# Shaping a nanobody against 5-formyltetrahydrofolate cyclo-ligase

An arginine sits in a loop beside a helical patch of 5-formyltetrahydrofolate cyclo-ligase from Oxalobacteraceae, offering a binder both a charged tip and a long stem to lean on.

Target: MQNKTELRKTLLASRNAITDEQRQLWDKQLVEKIMAWWTIKRLHTIGVYWPMRGEPDLNAAYATLAELGVQLALPVVVRDNAPLKFCAWTPGDPVIKDRYGAAVPADQHTELQPQALIIPCVGFNTQRFRLGYGGGFYDRTLASVPRPHTIGVAYAHAETVFSADPYDIALDMVMTPSMTLAQDHA

Starting nanobody: QVQLVESGGGLVQAGGSLRLSCAASGFTFSRYIVHWYRQAPGKEREWVAAILLGFGIKHYADSVKGRFTISRDNAKNTVYLQMNSLKPEDTAVYYCNVVQLRPGEDDEEYWGQGTQVTVSA

Backbone model:
């Protein structure tokens, strides 16, 4: 059994080493790929993430999607061992930090059911399994039906080798600036 | 009333070039997606390229990347597909598809009648 805690530390250290100049270029490339995906799928409700701690910054895509009339939502932890809920959020709306350190909408009155989720990955493998921060919240969310379309996003360093746990759900798609892994018919 | 008129098809030898046009009228919004699709006889319709107007974002199918370019004429309500390094496999009827984005409502789609492209060996 591979030690995923040490793997996460290694991948996060590599992500922290990326220069701001390189991040800006790679973030622009990911924004373009997200927008390309959206022009084909045309989904109207999408769960996104607030970029933190060296995650790809997709805020330019969020701004464009909101101008196009797409409803965005941020994940909110309800309790340990439960699926995430997704609360409506428009770029520019205030966020607060929850007890887990995650940015969530200050106004959580409107829950949405996203048709798709954009999911940050600490790591991913060639079978499109995601290595996250270790809390299992996305895995529990994706275990429910109907399952939203899933797009993992990461920089290229995050591609690695590891075995999925039982009941882990492969993502439909993983995007890096230079590469897209997709399931057929995704 | 929305109308789409494709033009620019024809017969060309492999390695040659053609430029397709899609002229649209009847739109009142600046936000729309133009797709090019193609369909060879007896085959399913295949997506080729897209441009998201108002934002200048462009995408291509893997089979045409580096050979085809989608663009807009700023002076006209016209979208082009420049097709270079054409191959016999590119032979098809090419269709313009326009999606008019309507926030809070269903999008509207329109299709042109198609223009034939034939690439000889």
């Amino acid at each position: 059994m591979q030690n995923k805690t040490e793997l996460r530390k290694t991948l996060l250290a590599s992500r922290n080493a990326i220069t701001d100049e390189q991040r800006q270029l790679w973030d622009k490339q990911l924004v373009e790929k997200i927008m390309a995906w959206w022009t084909i799928k045309r989904l109207h409700t999408i769960g996104v993430y607030w970029p933190m701690r060296g995650e790809p910054d997709l805020n330019a895509a969020y701004a464009t999607l909101a101008e196009l009339g797409v409803q965005l939502a941020l994940p909110v932890v309800v309790r340990d061992n439960a699926p995430l809920k997704f609360c409506a959020w428009t770029p520019g709306d205030p966020v607060i930090k929850d007890r887990y350190g995650a940015a969530v909408p200050a106004d959580q009155h409107t829950e949405l059911q996203p048709q798709a989720l954009i999911i940050p990955c600490v790591g991913f493998n060639t079978q499109r399994f995601r290595l996250g921060y270790g809390g299992g919240f996305y895995d529990r969310t994706l275990a429910s039906v109907p399952r939203p379309h899933t797009i993992g996003v990461a920089y290229a360093h995050a591609e690695t080798v590891f075995s999925a746990d039982p009941y882990d759900i492969a993502l439909d798609m993983v995007m890096t600036p230079s590469m897209t892994l997709a399931q057929d018919h995704a | 009333q929305v109308q789409l008129v494709e033009s620019g098809g024809g017969l060309v030898q492999a390695g040659g070039s053609l430029r397709l046009s899609c002229a649209a009228s009847g739109f009142t919004f600046s936000r729309y997606i133009v797709h090019w699709y193609r369909q060879a006889p007896g085959k399913e319709r295949e997506w080729v390229a897209a441009i998201l107007l108002g934002f200048g974002i462009k995408h291509y199918a893997d089979s045409v990347k580096g050979r085809f370019t989608i663009s807009r004429d700023n002076a006209k309500n016209t979208v082009y597909l420049q097709m270079n390094s054409l191959k016999p496999e590119d032979t098809a009827v090419y269709y313009c598809n326009v999606v008019q984005l309507r926030p809070g409502e269903d999008d509207e789609e329109y299709w042109g009648q198609g223009t034939q492209v034939t690439v000889s060996a």

All structures and outcomes here are computed, and nothing is measured. Numbering runs sequentially along each chain rather than following an antibody scheme.

That arginine, target R42, initially forms salt bridges with binder D107 and E109 in CDR3, while CDR2 lies against the helices. Each variant changes the template, the best binder so far.

## F55V and G104Y

Binder F55 rests on target T64, E67 and L68, while G104 has no steady partner. F55V with G104Y is expected to hurt, so the template stays. No reliable pose emerges to explain why.

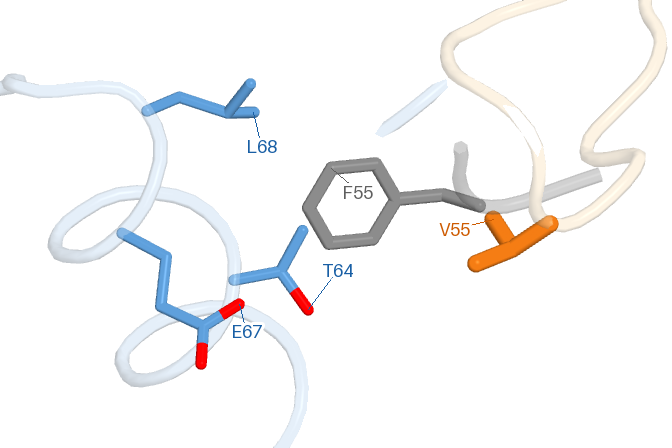
F55V overlaid on the template's pose near target T64, E67 and L68, with the old side chain gray, the new orange and target residues blue. In every panel, a dashed line is a polar contact in that particular model; some don't hold up in repeat predictions, and the text doesn't count them.

## L52V, F55V, I57F and D106P

F55V returns with three other changes. Binder L52 touches target T39, while I57 and D106 lack steady contacts. The set is expected to help greatly and becomes the template.

F57 spreads over target E32, M35, A36 and T39, V52 meets L68, and V55 keeps its predecessor's partners. P106 stays free. The new ring covering the helix is a plausible contributor, though no change is isolated.

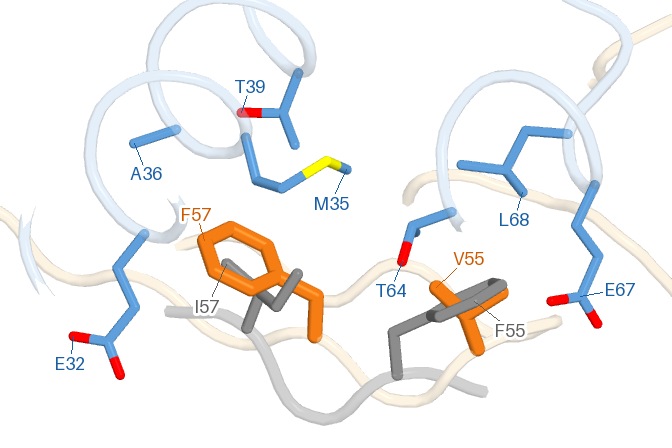
F55V and I57F with target E32, M35, A36, T39, T64, E67 and L68.

## V52H and F57I

These changes replace the valine on target L68 and the ring on the E32–T39 helix. They are expected to hurt badly and are dropped. The pose is uncertain, so lost ring packing is only a possible cause.

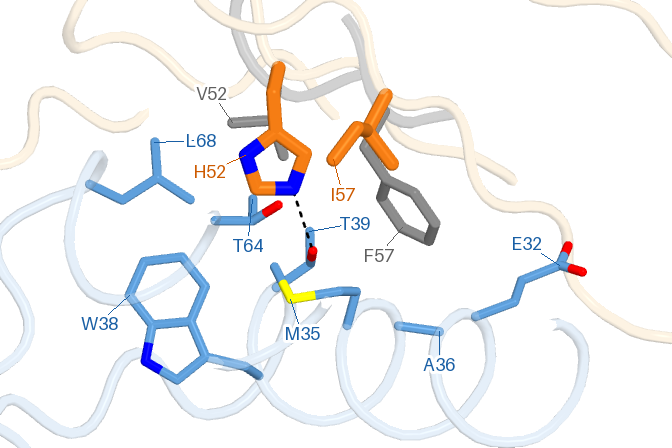
F57I and V52H near target M35, A36, W38, T39 and L68.

## I33M, V52L, H59K and D107A

Binder I33 touches target W38, T39 and R42, V52 touches L68, H59 touches A36, and D107 pairs with R42. Replacing all four is expected to hurt greatly, and the template stands. Without a dependable pose, the cause remains open.

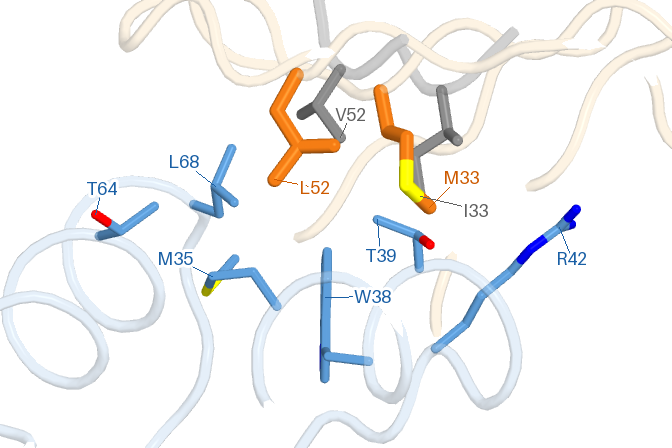
I33M and V52L near target W38, T39, R42 and L68.

## H59Y and V99Q

Binder H59 lies against target A36, and V99 against R42. This pair is expected to hurt severely and is discarded. Extra bulk or polarity may fit poorly, but no trustworthy pose supports either reading.

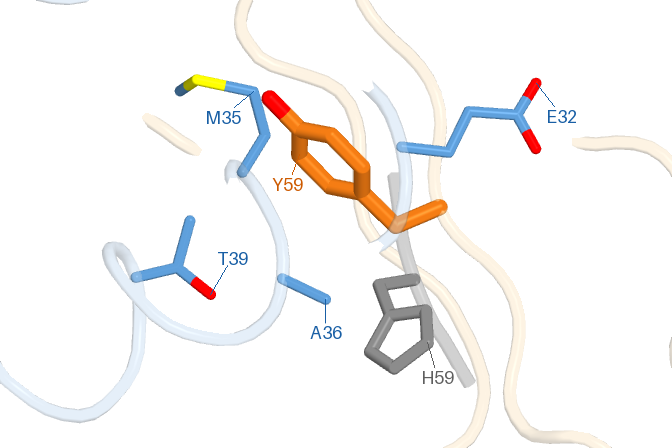
H59Y beside target E32, M35, A36 and T39.

## E105L and D107G

Binder E105 grazes target H44, and D107 forms a salt bridge with R42. Removing both acids is expected to help, and the changes carry forward.

L105 still only brushes H44, and G107 has no steady partner. Elsewhere, binder H35 gains target R42 and V52 gains W38 and T39, while some other contacts lapse. That salt bridge appears dispensable.

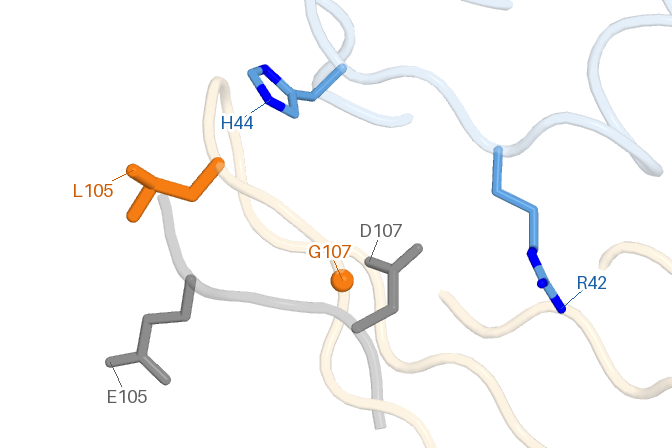
D107G and E105L with target R42 and H44.

## F57I and L101I

Binder F57 covers target E32, M35 and A36, while L101 touches W38 and L68. Isoleucine at both positions is expected to hurt greatly, so neither is kept.

I101 retains both partners, but I57 merely skims target M35 and T64. Losing the broad ring is the likelier problem.

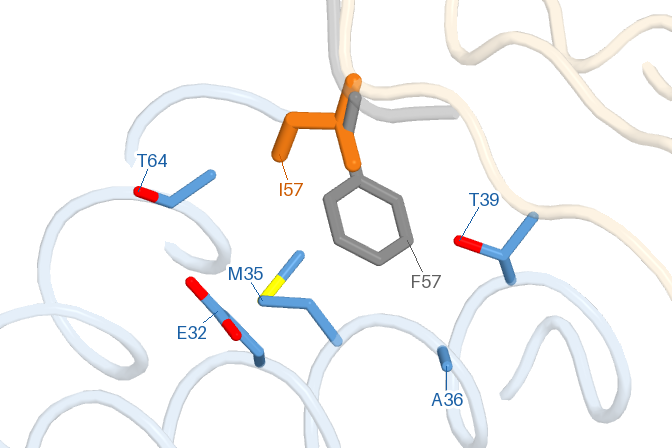
F57I with target E32, M35, A36, T39 and T64.

## V55A and F57Y

V55A trims a side chain touching target T64 and L68, and F57Y adds a hydroxyl to the ring on E32, M35 and A36. The variant is expected to hurt and is set aside.

A55 keeps only L68, while Y57 sits on M35 and T64. Reduced packing or the repositioned ring could be responsible.

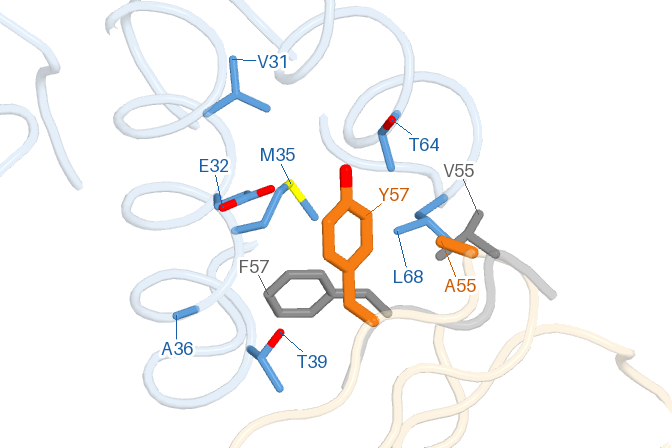
F57Y and V55A near target E32, M35, A36, T64 and L68.

## I33S and L105N

Binder I33 nestles against target W38 and R42, while L105 brushes H44. These polar replacements are expected to hurt badly, leaving the template unchanged.

Neither new residue holds a contact, and the binder shifts, taking V52 off target W38 and T39. I33 may be a hydrophobic anchor for the pose.

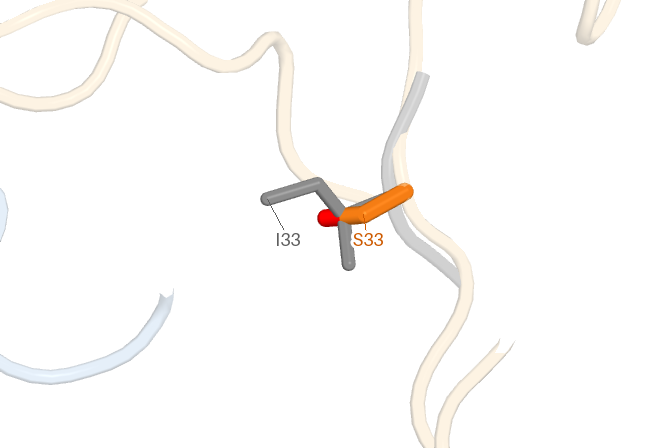
I33S, with the old binder overlaid on the new pose.

## R31V and F57W

Binder R31 hydrogen-bonds to target E67's backbone and touches L68, while F57 covers E32, M35 and A36. Changing both is expected to hurt greatly, and the template stays.

W57 adds a hydrogen bond to target E32 and reaches T39, but V31 scarcely meets L68 and several contacts elsewhere disappear. The larger ring may displace its neighbors, or the lost backbone bond may matter.

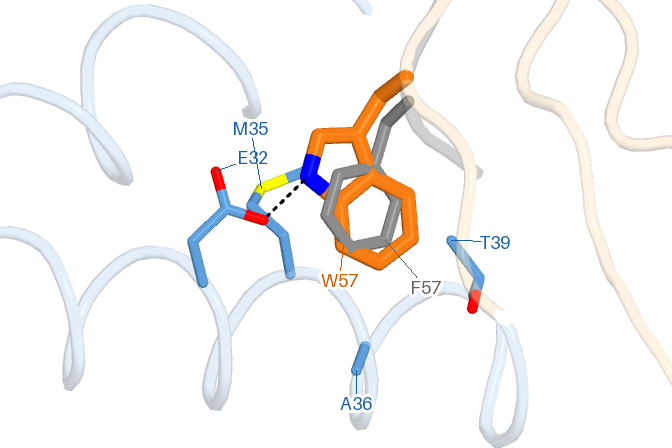
F57W against target E32, M35, A36 and T39.

## P103K and G104Y

Binder P103 touches target G69, and G104 makes backbone hydrogen bonds with H44 and G69. The pair of changes is expected to help and joins the template.

K103 stays on G69. Y104 loses the H44 bond, keeps the G69 bond and lies across target G69, V70 and Q71. That added surface probably contributes.

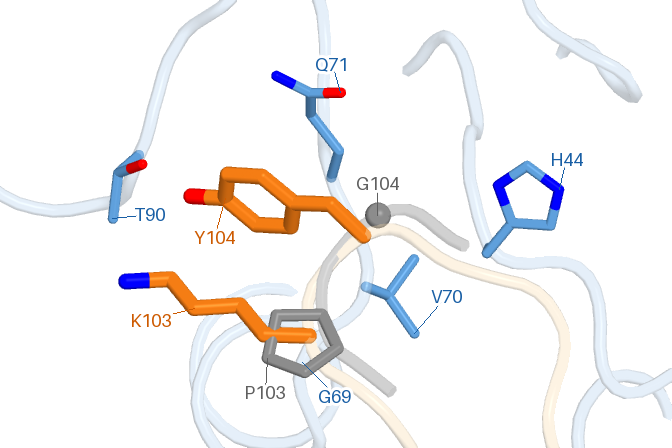
G104Y and P103K with target H44, G69, V70, Q71 and T90.

## R31F, Y32S, G54K and E108I

Of these binder positions, only R31 has steady contacts, bonding with target E67 and touching L68. Together the changes are expected to help, and all carry forward.

F31 rests on L68 and K54 on E67 and L68, while S32 and I108 remain free. Fuller coverage of L68 may outweigh R31's lost salt bridge, though the credit cannot be divided.

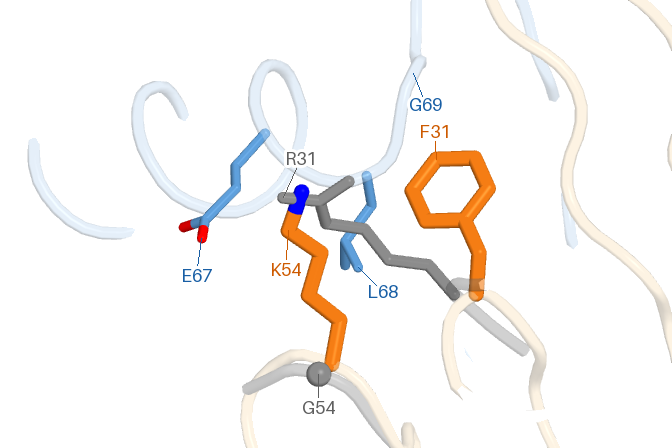
R31F and G54K beside target E67, L68 and G69.

## K103L and Y104T

Binder K103 touches target G69, and Y104 spans G69 through Q71. This variant is expected to hurt severely and is dropped.

L103 hardly reaches G69, and T104 keeps the backbone bond but packs only against Q71. The backbone bond alone seems insufficient.

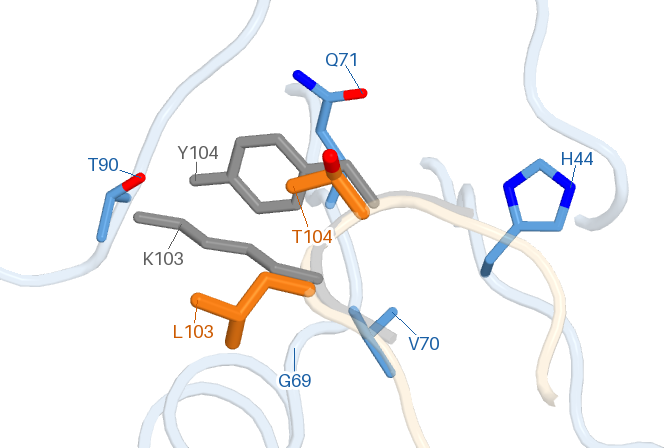
Y104T and K103L near target G69, V70 and Q71.

## K54I and V55A

Binder K54 contacts target E67 and L68, and V55 contacts T64 and L68. The shorter replacements are expected to hurt greatly and are not kept.

I54 just grazes L68, and A55 loses steady contact. Uncovering this helix likely explains the cost, consistent with the earlier V55A variant.

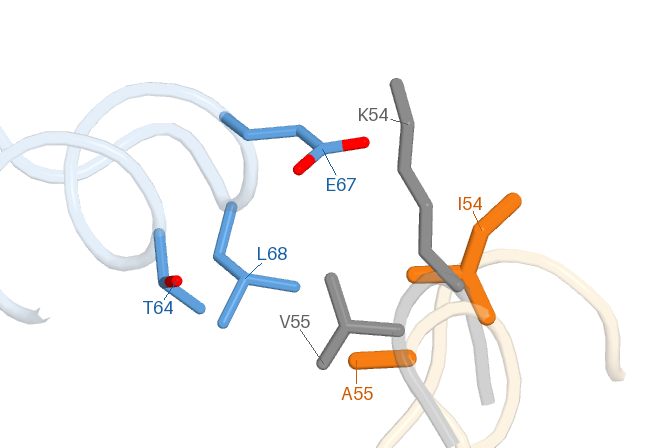
V55A and K54I with target T64, E67 and L68.

## I33L, N97S, Y104V and L105I

Binder I33 touches target W38, T39 and R42, and Y104 covers G69 through Q71. N97 and L105 brush target R42 and H44, respectively. The combination is expected to hurt badly, so the template holds.

L33 loses W38, V104 loses packing on G69 and V70, S97 has no partner, and I105 still skims H44. Thinner packing at two separate patches may be the cause.

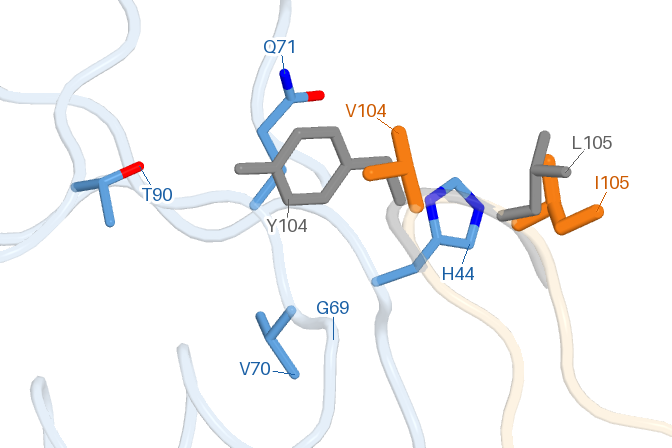
Y104V and L105I near target H44, G69, V70 and Q71.

## V52A and Y104F

Binder V52 sits among target W38, T39 and L68, while Y104 lies along G69 through Q71. Trimming both is expected to hurt, and neither change is adopted.

F104 preserves the tyrosine's contacts, whereas A52 keeps only L68. This points toward the alanine, without excluding a role for the missing hydroxyl.

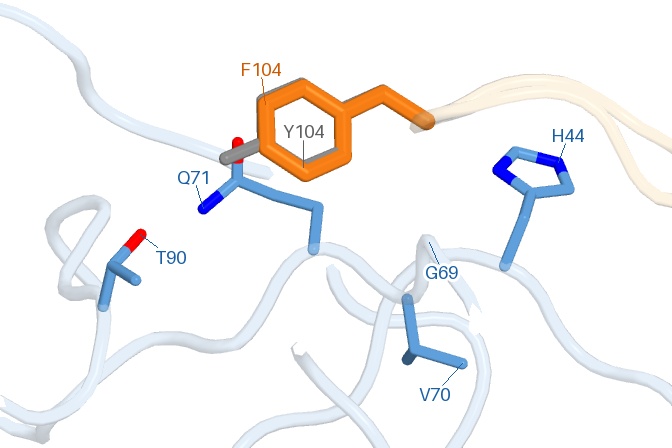
Y104F near target G69, V70 and Q71.

## What the predictions favor

The best design is the template completed by R31F, Y32S, G54K and E108I. It also carries L52V, F55V, I57F, P103K, G104Y, E105L, D106P and D107G. It is predicted to be far better than the start, with a confidently modelled interface.

Final nanobody: QVQLVESGGGLVQAGGSLRLSCAASGFTFSFSIVHWYRQAPGKEREWVAAIVLKVGFKHYADSVKGRFTISRDNAKNTVYLQMNSLKPEDTAVYYCNVVQLRKYLPGIEYWGQGTQVTVSA

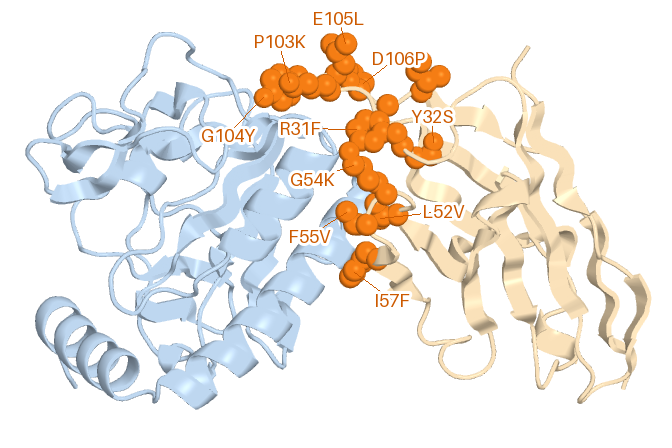
The final complex, with the target pale blue, the binder pale orange and changed side chains as orange spheres.

The predictions favor an aliphatic center, with binder I33, V52, V55 and L101 covering the patch formed by target W38, T39, T64 and L68. Rings flank it: F57 on target M35 and A36, and Y104 on G69 through Q71, with a backbone bond to G69. Binder F31 and K54 add cover around L68, and framework W47 rests on I40. Target R42 keeps packing from I33 and V99 and one salt bridge, from E109.

Since the changes come in groups, the cautions are inferences. The predictions disfavor alanine at binder positions 52 and 55, small side chains at 104, and the replacements tried for I33 and F57, even larger rings at 57. Overall, they favor closely fitted nonpolar surface over additional salt bridges.